Side-chain changes in a nanobody designed against a bacterial MazF family protein

The starting design was a 124-residue nanobody (VHH) modelled against a bacterial MazF family transcriptional regulator. All structures and effects described here were computed, and although plausible, they remain untested by experiment.

Target sequence: MGTPAAGSVVLVPFPFSDLSQSKRRPAVVLAEAGRGDWILCQITSKAYADSRAVLLTDDDFECGSLRIESHARPAKLFTAHEGLFISEPGVLTAASLKRIRDTVVTVIQGKP

Starting nanobody: QVQLQESGGGLVQAGGSLRLSCATSTHLSSLYAVAWFRQAPGKEREFVAVLNIDEDSTDYANSVKNRFTISRDNAKNTVYLQMNSLKPEDTAVYYCAAKLDYGKTKGPSDYDNWGQGTQVTVSS

The two are predicted to dock like this:
Amino acid sequence: MGTPAAGSVVLVPFPFSDLSQSKRRPAVVLAEAGRGDWILCQITSKAYADSRAVLLTDDDFECGSLRIESHARPAKLFTAHEGLFISEPGVLTAASLKRIRDTVVTVIQGKP
Amino acid sequence: QVQLQESGGGLVQAGGSLRLSCATSTHLSSLYAVAWFRQAPGKEREFVAVLNIDEDSTDYANSVKNRFTISRDNAKNTVYLQMNSLKPEDTAVYYCAAKLDYGKTKGPSDYDNWGQGTQVTVSS
């Protein structure tokens, strides 16, 4: 896997609520958090009626793909160390990264 | 590794019904999707139905729409295929397949966990 950067789409492990297993799901890398830690937001295949979800199709990737229509979830933020990144299916365009970051800012500011 | 075991196959007359079961070795919630494929002699394995666990959604091949229903029982870690109005053309070995990872769900190459298969034979 290449060096992570903002706009990287990575597979990361997510634990079950009971912590018995983990599942691997995509997320977009948004920003450095220092010492190999990064701020990410989840990507899901369904928007789940989330009005803030950002649609991602192949046109939103400068390289690679998730191979299905996907949704970045700006309200589903988390921090993870790059050592947890399993693989990098693709990298978003600068424009698509910007749209996601702008939406995250809106969420953090408490706007609907 | 996810282990899968199909059951419920057999011989049935055209117009009849069968219910296939696919028992998994893990919680269904850990999976991205569980699908049924089938393979008739001399043919390639073809998509039948999928249950997308993450989306809580289903999809079907056109040849089986409105006759087959995929469902699940989370307590038993089991996915079912209810097959109604069976036709001789439905005769095949039916395979359960599961995937952990995000992605496409309708191709055999999309899955890396497979059961041994169960024979369904529909007599005319």
């Amino acid at each position: 896997m290449g060096t992570p950067a903002a706009g990287s789409v990575v597979l990361v492990p997510f634990p079950f609520s009971d912590l018995s297993q983990s599942k691997r799901r995509p997320a977009v890398v948004l920003a450095e958090a220092g010492r190999g830690d990064w701020i990410l937001c989840q990507i899901t295949s369904k928007a789940y009626a989330d009005s803030r979800a950002v649609l991602l199709t192949d046109d939103d990737f400068e390289c690679g793909s998730l191979r299905i229509e996907s949704h970045a979830r700006p309200a589903k933020l988390f921090t993870a160390h790059e050592g947890l990144f399993i693989s990098e299916p693709g990298v978003l365009t600068a424009a698509s990264l910007k749209r996601i970051r702008d939406t995250v800012v809106t969420v953090i500011q408490g706007k609907p | 590794q996810v282990q899968l075991q199909e059951s419920g196959g057999g011989l049935v007359q055209a117009g009849g019904s069968l219910r296939l079961s696919c028992a998994t070795s893990t919680h269904l919630s850990s999976l991205y999707a569980v699908a049924w494929f089938r393979q008739a002699p001399g043919k390639e394995r073809e998509f039948v139905a999928v249950l997308n666990i993450d989306e809580d959604s289903t999809d079907y091949a056109n040849s089986v729409k409105n006759r087959f229903t995929i469902s699940r029982d989370n307590a038993k870690n089991t996915v079912y295929l209810q097959m109604n109005s069976l036709k001789p053309e439905d005769t095949a070995v039916y395979y359960c397949a599961a995937k952990l990872d995000y992605g496409k769900t309708k191709g055999p190459s999309d899955y890396d966990n497979w059961g041994q298969g169960t024979q369904v034979t529909v007599s005319s």

Residues are numbered sequentially along each chain, without an antibody numbering scheme. In CDR1, T26 and S30 hydrogen-bonded to target Q21, S30 touched target F16, and Y32 lay against target R25 while bonding to S45. In CDR2, D54 formed a salt bridge with target R25, and E55 met target S45 and K46. In CDR3, D101 paired with target R24, K104 rested on target R67, and Y102 nestled among target R25, P26, T44, S45, L66 and I68, with a hydrogen bond to S70. Each step altered the parent sequence, meaning the best nanobody so far, and was judged against it.

Step 1. Swapping S to H at position 57 in CDR2 was predicted to impair binding. The serine had made no stable contact, whereas the histidine reached target K46. Nearby, binder E55 lost its backbone hydrogen bond to K46 and gained contacts with target T44 and S45. The rearrangement may have cost more than it added, and the parent sequence was kept.

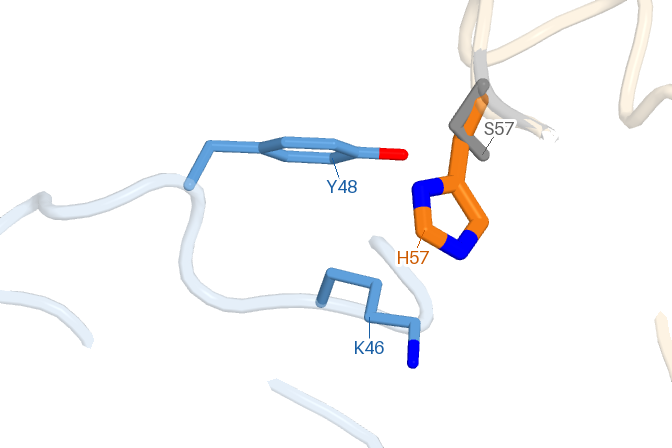
S to H at position 57 near target K46 and Y48, with the old binder laid onto the new pose (old side chain gray, new orange, target residues blue). Here and below, any dashes link polar atoms that lie close in one sampled model; the discussion ignores those that don't recur across predictions.

Step 2. With E to M at position 55, predicted affinity was far lower, and the nanobody could no longer be placed reliably. The glutamate had hydrogen-bonded to target S45 and lain against the positively charged K46. Methionine is uncharged and bonds poorly to hydroxyls, so this CDR2 probably lost a polar anchor.

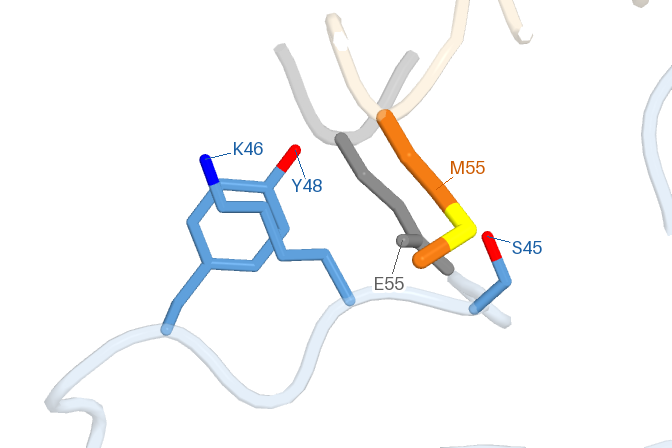
E to M at position 55, with target S45, K46 and Y48.

Step 3. Four swaps came together: H to N at position 27, Y to F at 32, L to G at 100 and G to Y at 103. The variant was far inferior by the score and had no dependable pose. Binder H27 and G103 had only grazed target D18 and I68, while Y32 had contacted R25 and S45, and L100 had made a backbone bond to R25. A missing hydroxyl, a looser CDR3 or crowding at 103 could each have contributed.

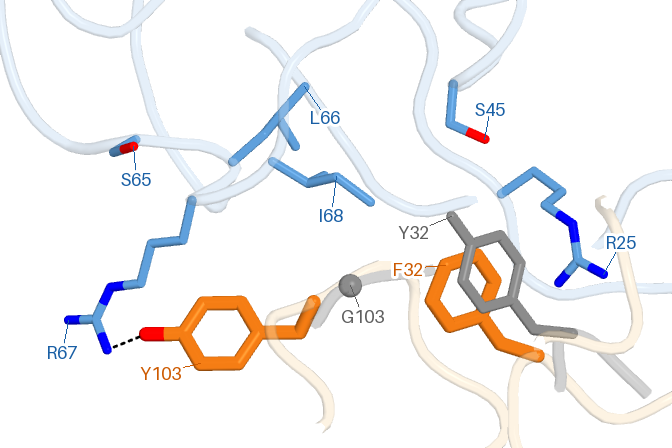
Y to F at position 32 and G to Y at 103, with target R25, S45 and S65 to I68.

Step 4. Predicted affinity decreased sharply after Y to I at position 102, leaving the binding mode uncertain. The tyrosine had spanned the target surface from P26 to I68 and bonded to S70. Isoleucine, though hydrophobic, has neither the flat ring nor the hydroxyl that probably suited this site.

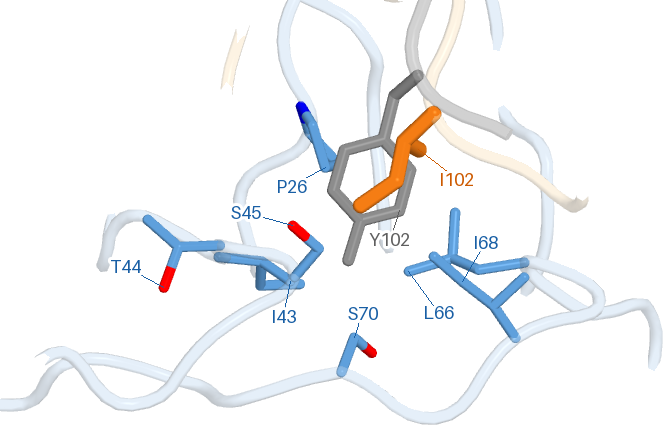
Y to I at position 102, with target P26, I43 to S45, L66, I68 and S70.

Step 5. L to Y at position 100 was predicted to impair binding. The backbone hydrogen bond to target R25 survived, but the ring gained no contact, and binder S30 lost touch with target F16. The extra bulk may have disturbed the fit of CDR1.

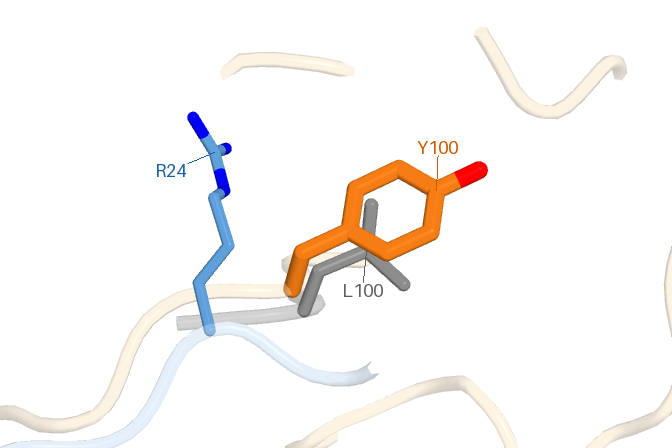
L to Y at position 100, beside target R24.

Step 6. The swap of Y to S at position 102 gave a much lower predicted affinity and no credible pose. Serine retains a hydroxyl, but is presumably too short to carry it to target S70 or to cover P26, L66 and I68.

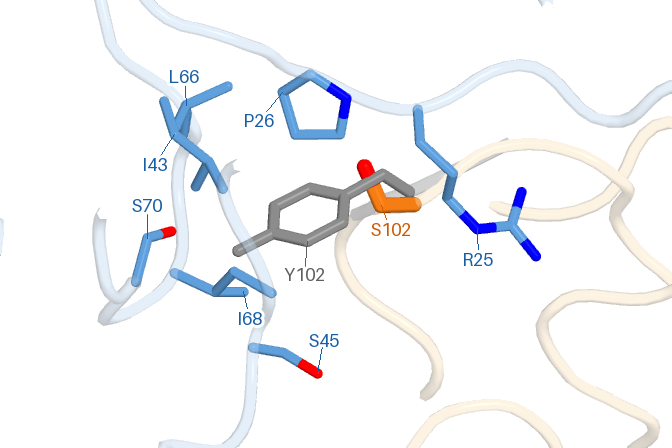
Y to S at position 102, laid onto the earlier pose, with target R25, P26, S45, I68 and S70 among the residues drawn.

Step 7. Changing T to I at position 26 left the design inferior by the score. The threonine had hydrogen-bonded to target Q21, while the isoleucine made no lasting contact. Both are branched, so the lost hydroxyl was the likely cause.

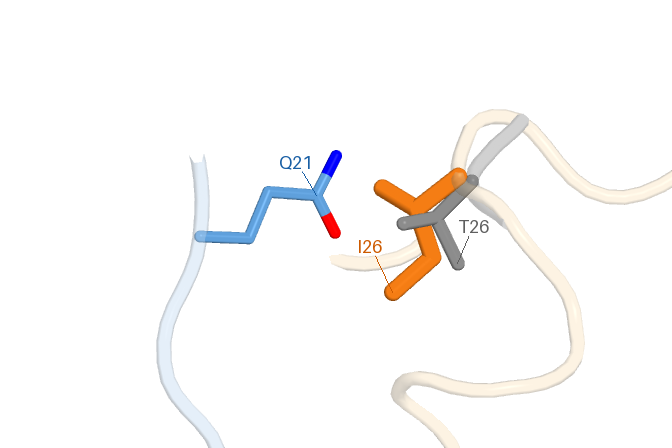
T to I at position 26, beside target Q21.

Step 8. K to P at position 104 was predicted to improve binding. The lysine had rested on target R67, placing like charges together. Proline contacted both R67 and I68, and binder D110 gained a salt bridge to R67. Relief of repulsion and a stiffer CDR3 may both have helped, and this variant became the parent sequence.

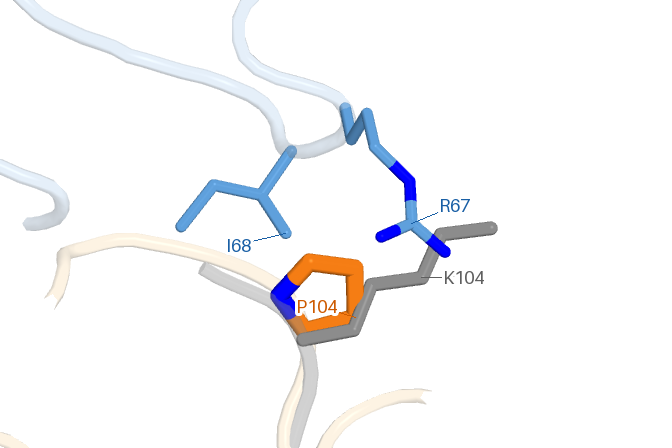
K to P at position 104, with target R67 and I68.

Step 9. After S to Y at position 29, predicted affinity was essentially unchanged. Both residues lay against target F16, so the larger ring apparently added little. The swap was not retained.

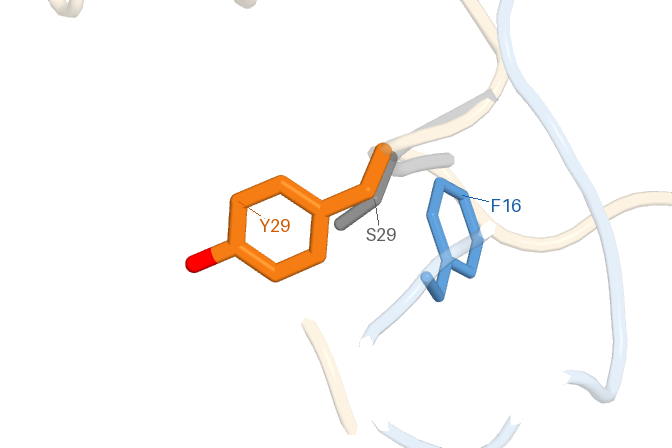
S to Y at position 29, beside target F16.

Step 10. Y to K at position 32 was predicted to impair binding severely, and the model found no convincing placement. The tyrosine had lain against target R25, and aromatic rings pair well with arginine. Lysine instead brought a positive charge toward the basic target stretch of K23, R24 and R25, which probably repelled it.

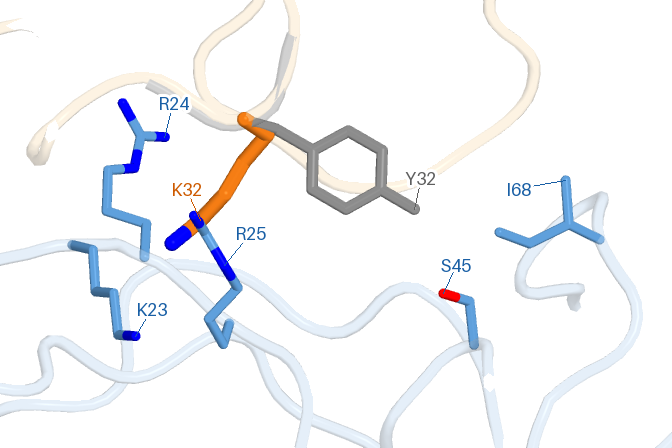
Y to K at position 32, laid onto the earlier pose, with target K23 to R25, S45 and I68.

Step 11. Predicted affinity increased with L to N at position 100. Like leucine and tyrosine, asparagine held target R25 through a backbone hydrogen bond, so the contacts did not explain the gain. A compact polar side chain may simply suit these charged surroundings. N100 joined P104 in the parent sequence.

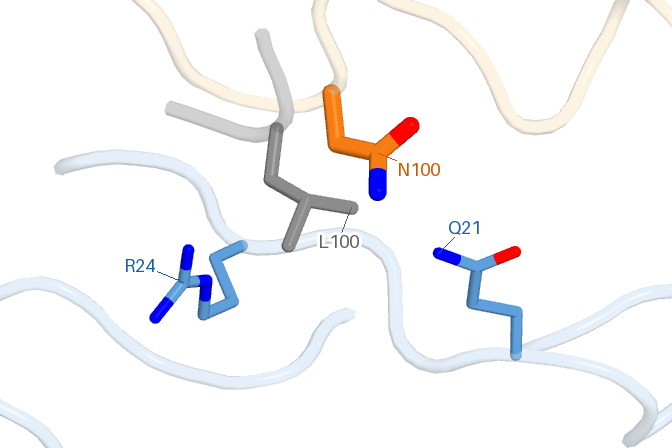
L to N at position 100, with target Q21 and R24.

Step 12. Y to I at position 102, repeated in the new parent sequence, was inferior by the score, though less drastically than before. Isoleucine still touched target P26, S45 and I68, but lost the packing on T44 and L66 and the hydrogen bonds to S70 and the backbone of T44 and S45. Binder Y32 also left target R25, and D54 lost a salt bridge to target K23. New contacts by binder H27, Y32 and D101 apparently could not compensate.

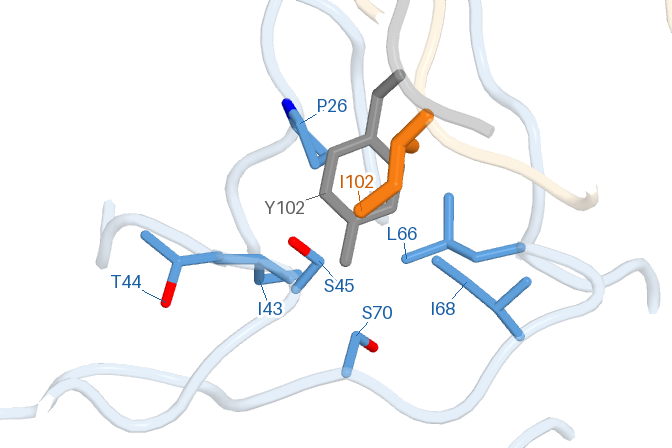
Y to I at position 102, surrounded by target P26, I43 to S45, L66, I68 and S70.

Step 13. The swaps S to Y at position 29, N to E at 52, E to M at 55 and S to H at 57 together gave a higher predicted affinity. Y29 made a backbone hydrogen bond with target K23, which the serine had only brushed. Positions 52 and 57 had lacked stable contacts, but E52 now bonded to target S45, and H57 lay on K46 and bonded to Y48. M55 covered target T44, K46 and Y48, making a backbone bond to Y48 as binder D54 lost its own.

Tried singly in earlier parent sequences, Y29 had been neutral, H57 unfavorable and M55 very unfavorable. E52 may have taken over the S45 bond from E55, freeing position 55 for hydrophobic packing, but no variant isolated this effect. All four swaps were carried forward.

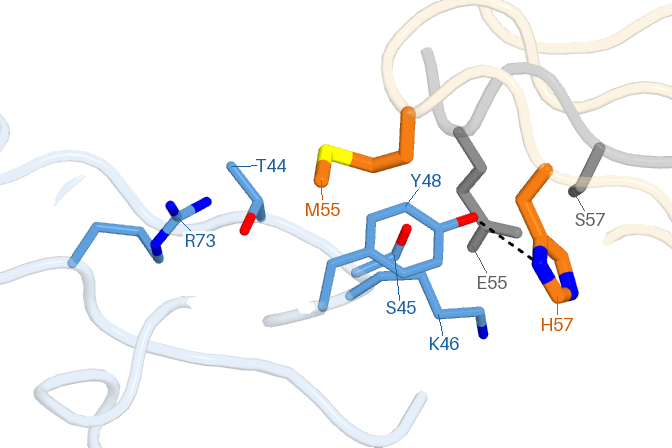
E to M at position 55 and S to H at 57, with target T44 to K46, Y48 and R73.

Step 14. With Y to R at position 102, predicted affinity fell steeply and no reliable pose remained. Arginine is long and can donate hydrogen bonds, but its charge and flexibility were probably ill suited to the site between target P26 and I68 that the ring had filled.

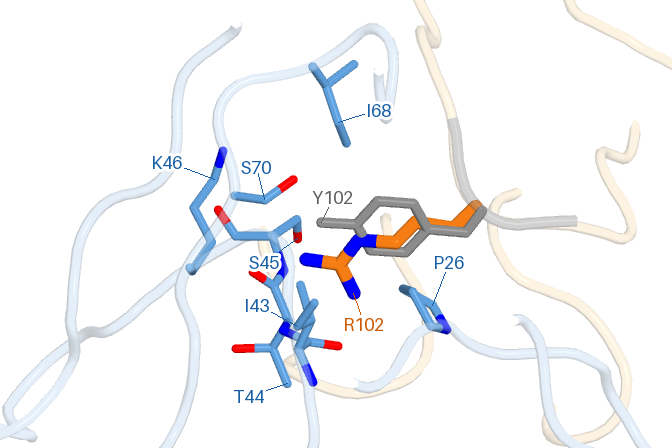
Y to R at position 102, laid onto the earlier pose, with target P26, I43 to K46, I68 and S70.

Step 15. The reversal of P to K at position 104 was predicted to impair binding. Lysine kept the contact with target I68 but lost that with R67, consistent again with charge repulsion or a more mobile loop.

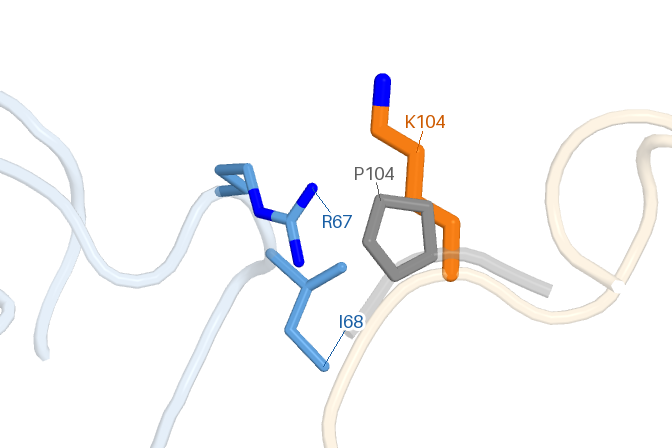
P to K at position 104, with target R67 and I68.

Step 16. P to G at position 104 was far inferior by the score. Where proline had lain against target R67 and I68, glycine only skimmed I68. Since glycine is also uncharged, proline's advantage probably involved its packing and rigidity, beyond the removal of a charge.

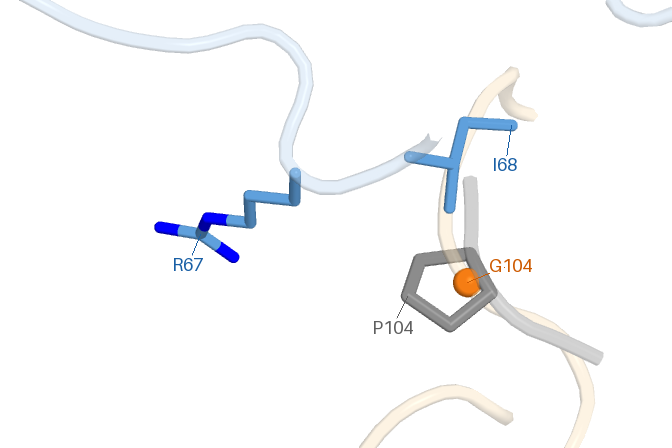
P to G at position 104, with target R67 and I68.

Step 17. Predicted affinity was higher after S to I at position 30. The serine had touched target F16, whereas the isoleucine settled against Q21 and S22. Binder H27 now met F16, and Y29 gained hydrogen bonds to the backbone of target F14 and P15. The larger side chain seemed to reseat CDR1 more snugly, and it was kept.

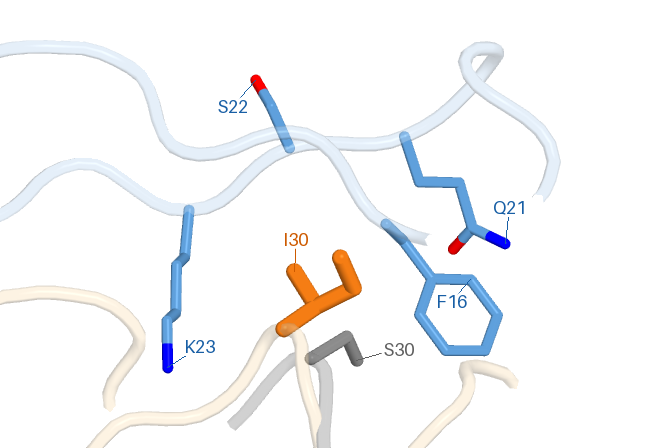
S to I at position 30, with target F16 and Q21 to K23.

This last variant was the best overall, with a confidently modelled interface and a much higher predicted affinity than the starting design. It carried Y29, I30, E52, M55, H57, N100 and P104.

Final nanobody: QVQLQESGGGLVQAGGSLRLSCATSTHLYILYAVAWFRQAPGKEREFVAVLEIDMDHTDYANSVKNRFTISRDNAKNTVYLQMNSLKPEDTAVYYCAAKNDYGPTKGPSDYDNWGQGTQVTVSS

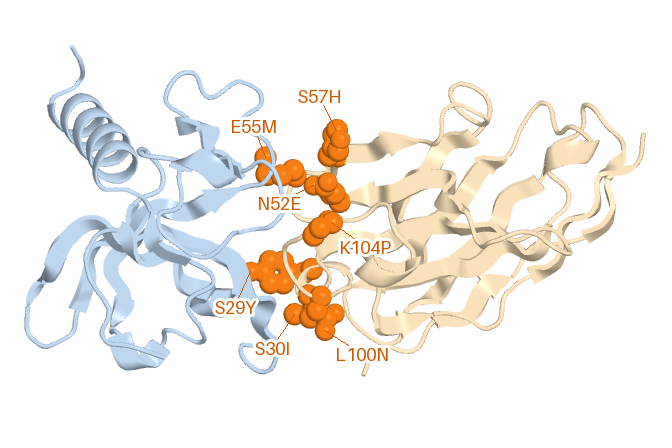
The final complex, with the target pale blue, the binder pale orange and side chains that differ from the start as orange spheres.

For this target, the predictions favored tyrosine at binder position 102, with its ring against target P26 and I68 and its hydroxyl toward S70; isoleucine, serine and arginine all fared worse. The basic target stretch from K23 to R25 was served by acidic D54 and D101, aromatic Y32 and a backbone bond from position 100, where asparagine outdid larger residues. At target R67 and I68, the predictions favored proline at 104, with D110 supplying a countercharge.

Around target T44 to Y48, the preferred designs kept a glutamate bonded to S45, at either 55 or 52, and M55 and H57 were favored only within the combination containing E52. Along target F14 to S22, the predictions favored a hydrogen-bonding side chain at 26 and a hydrophobic one at 30, accompanied by Y29. They argued against positive charge at 32, 102 or 104, an aromatic ring at 100, glycine at 104, and removing a polar contact without providing a replacement.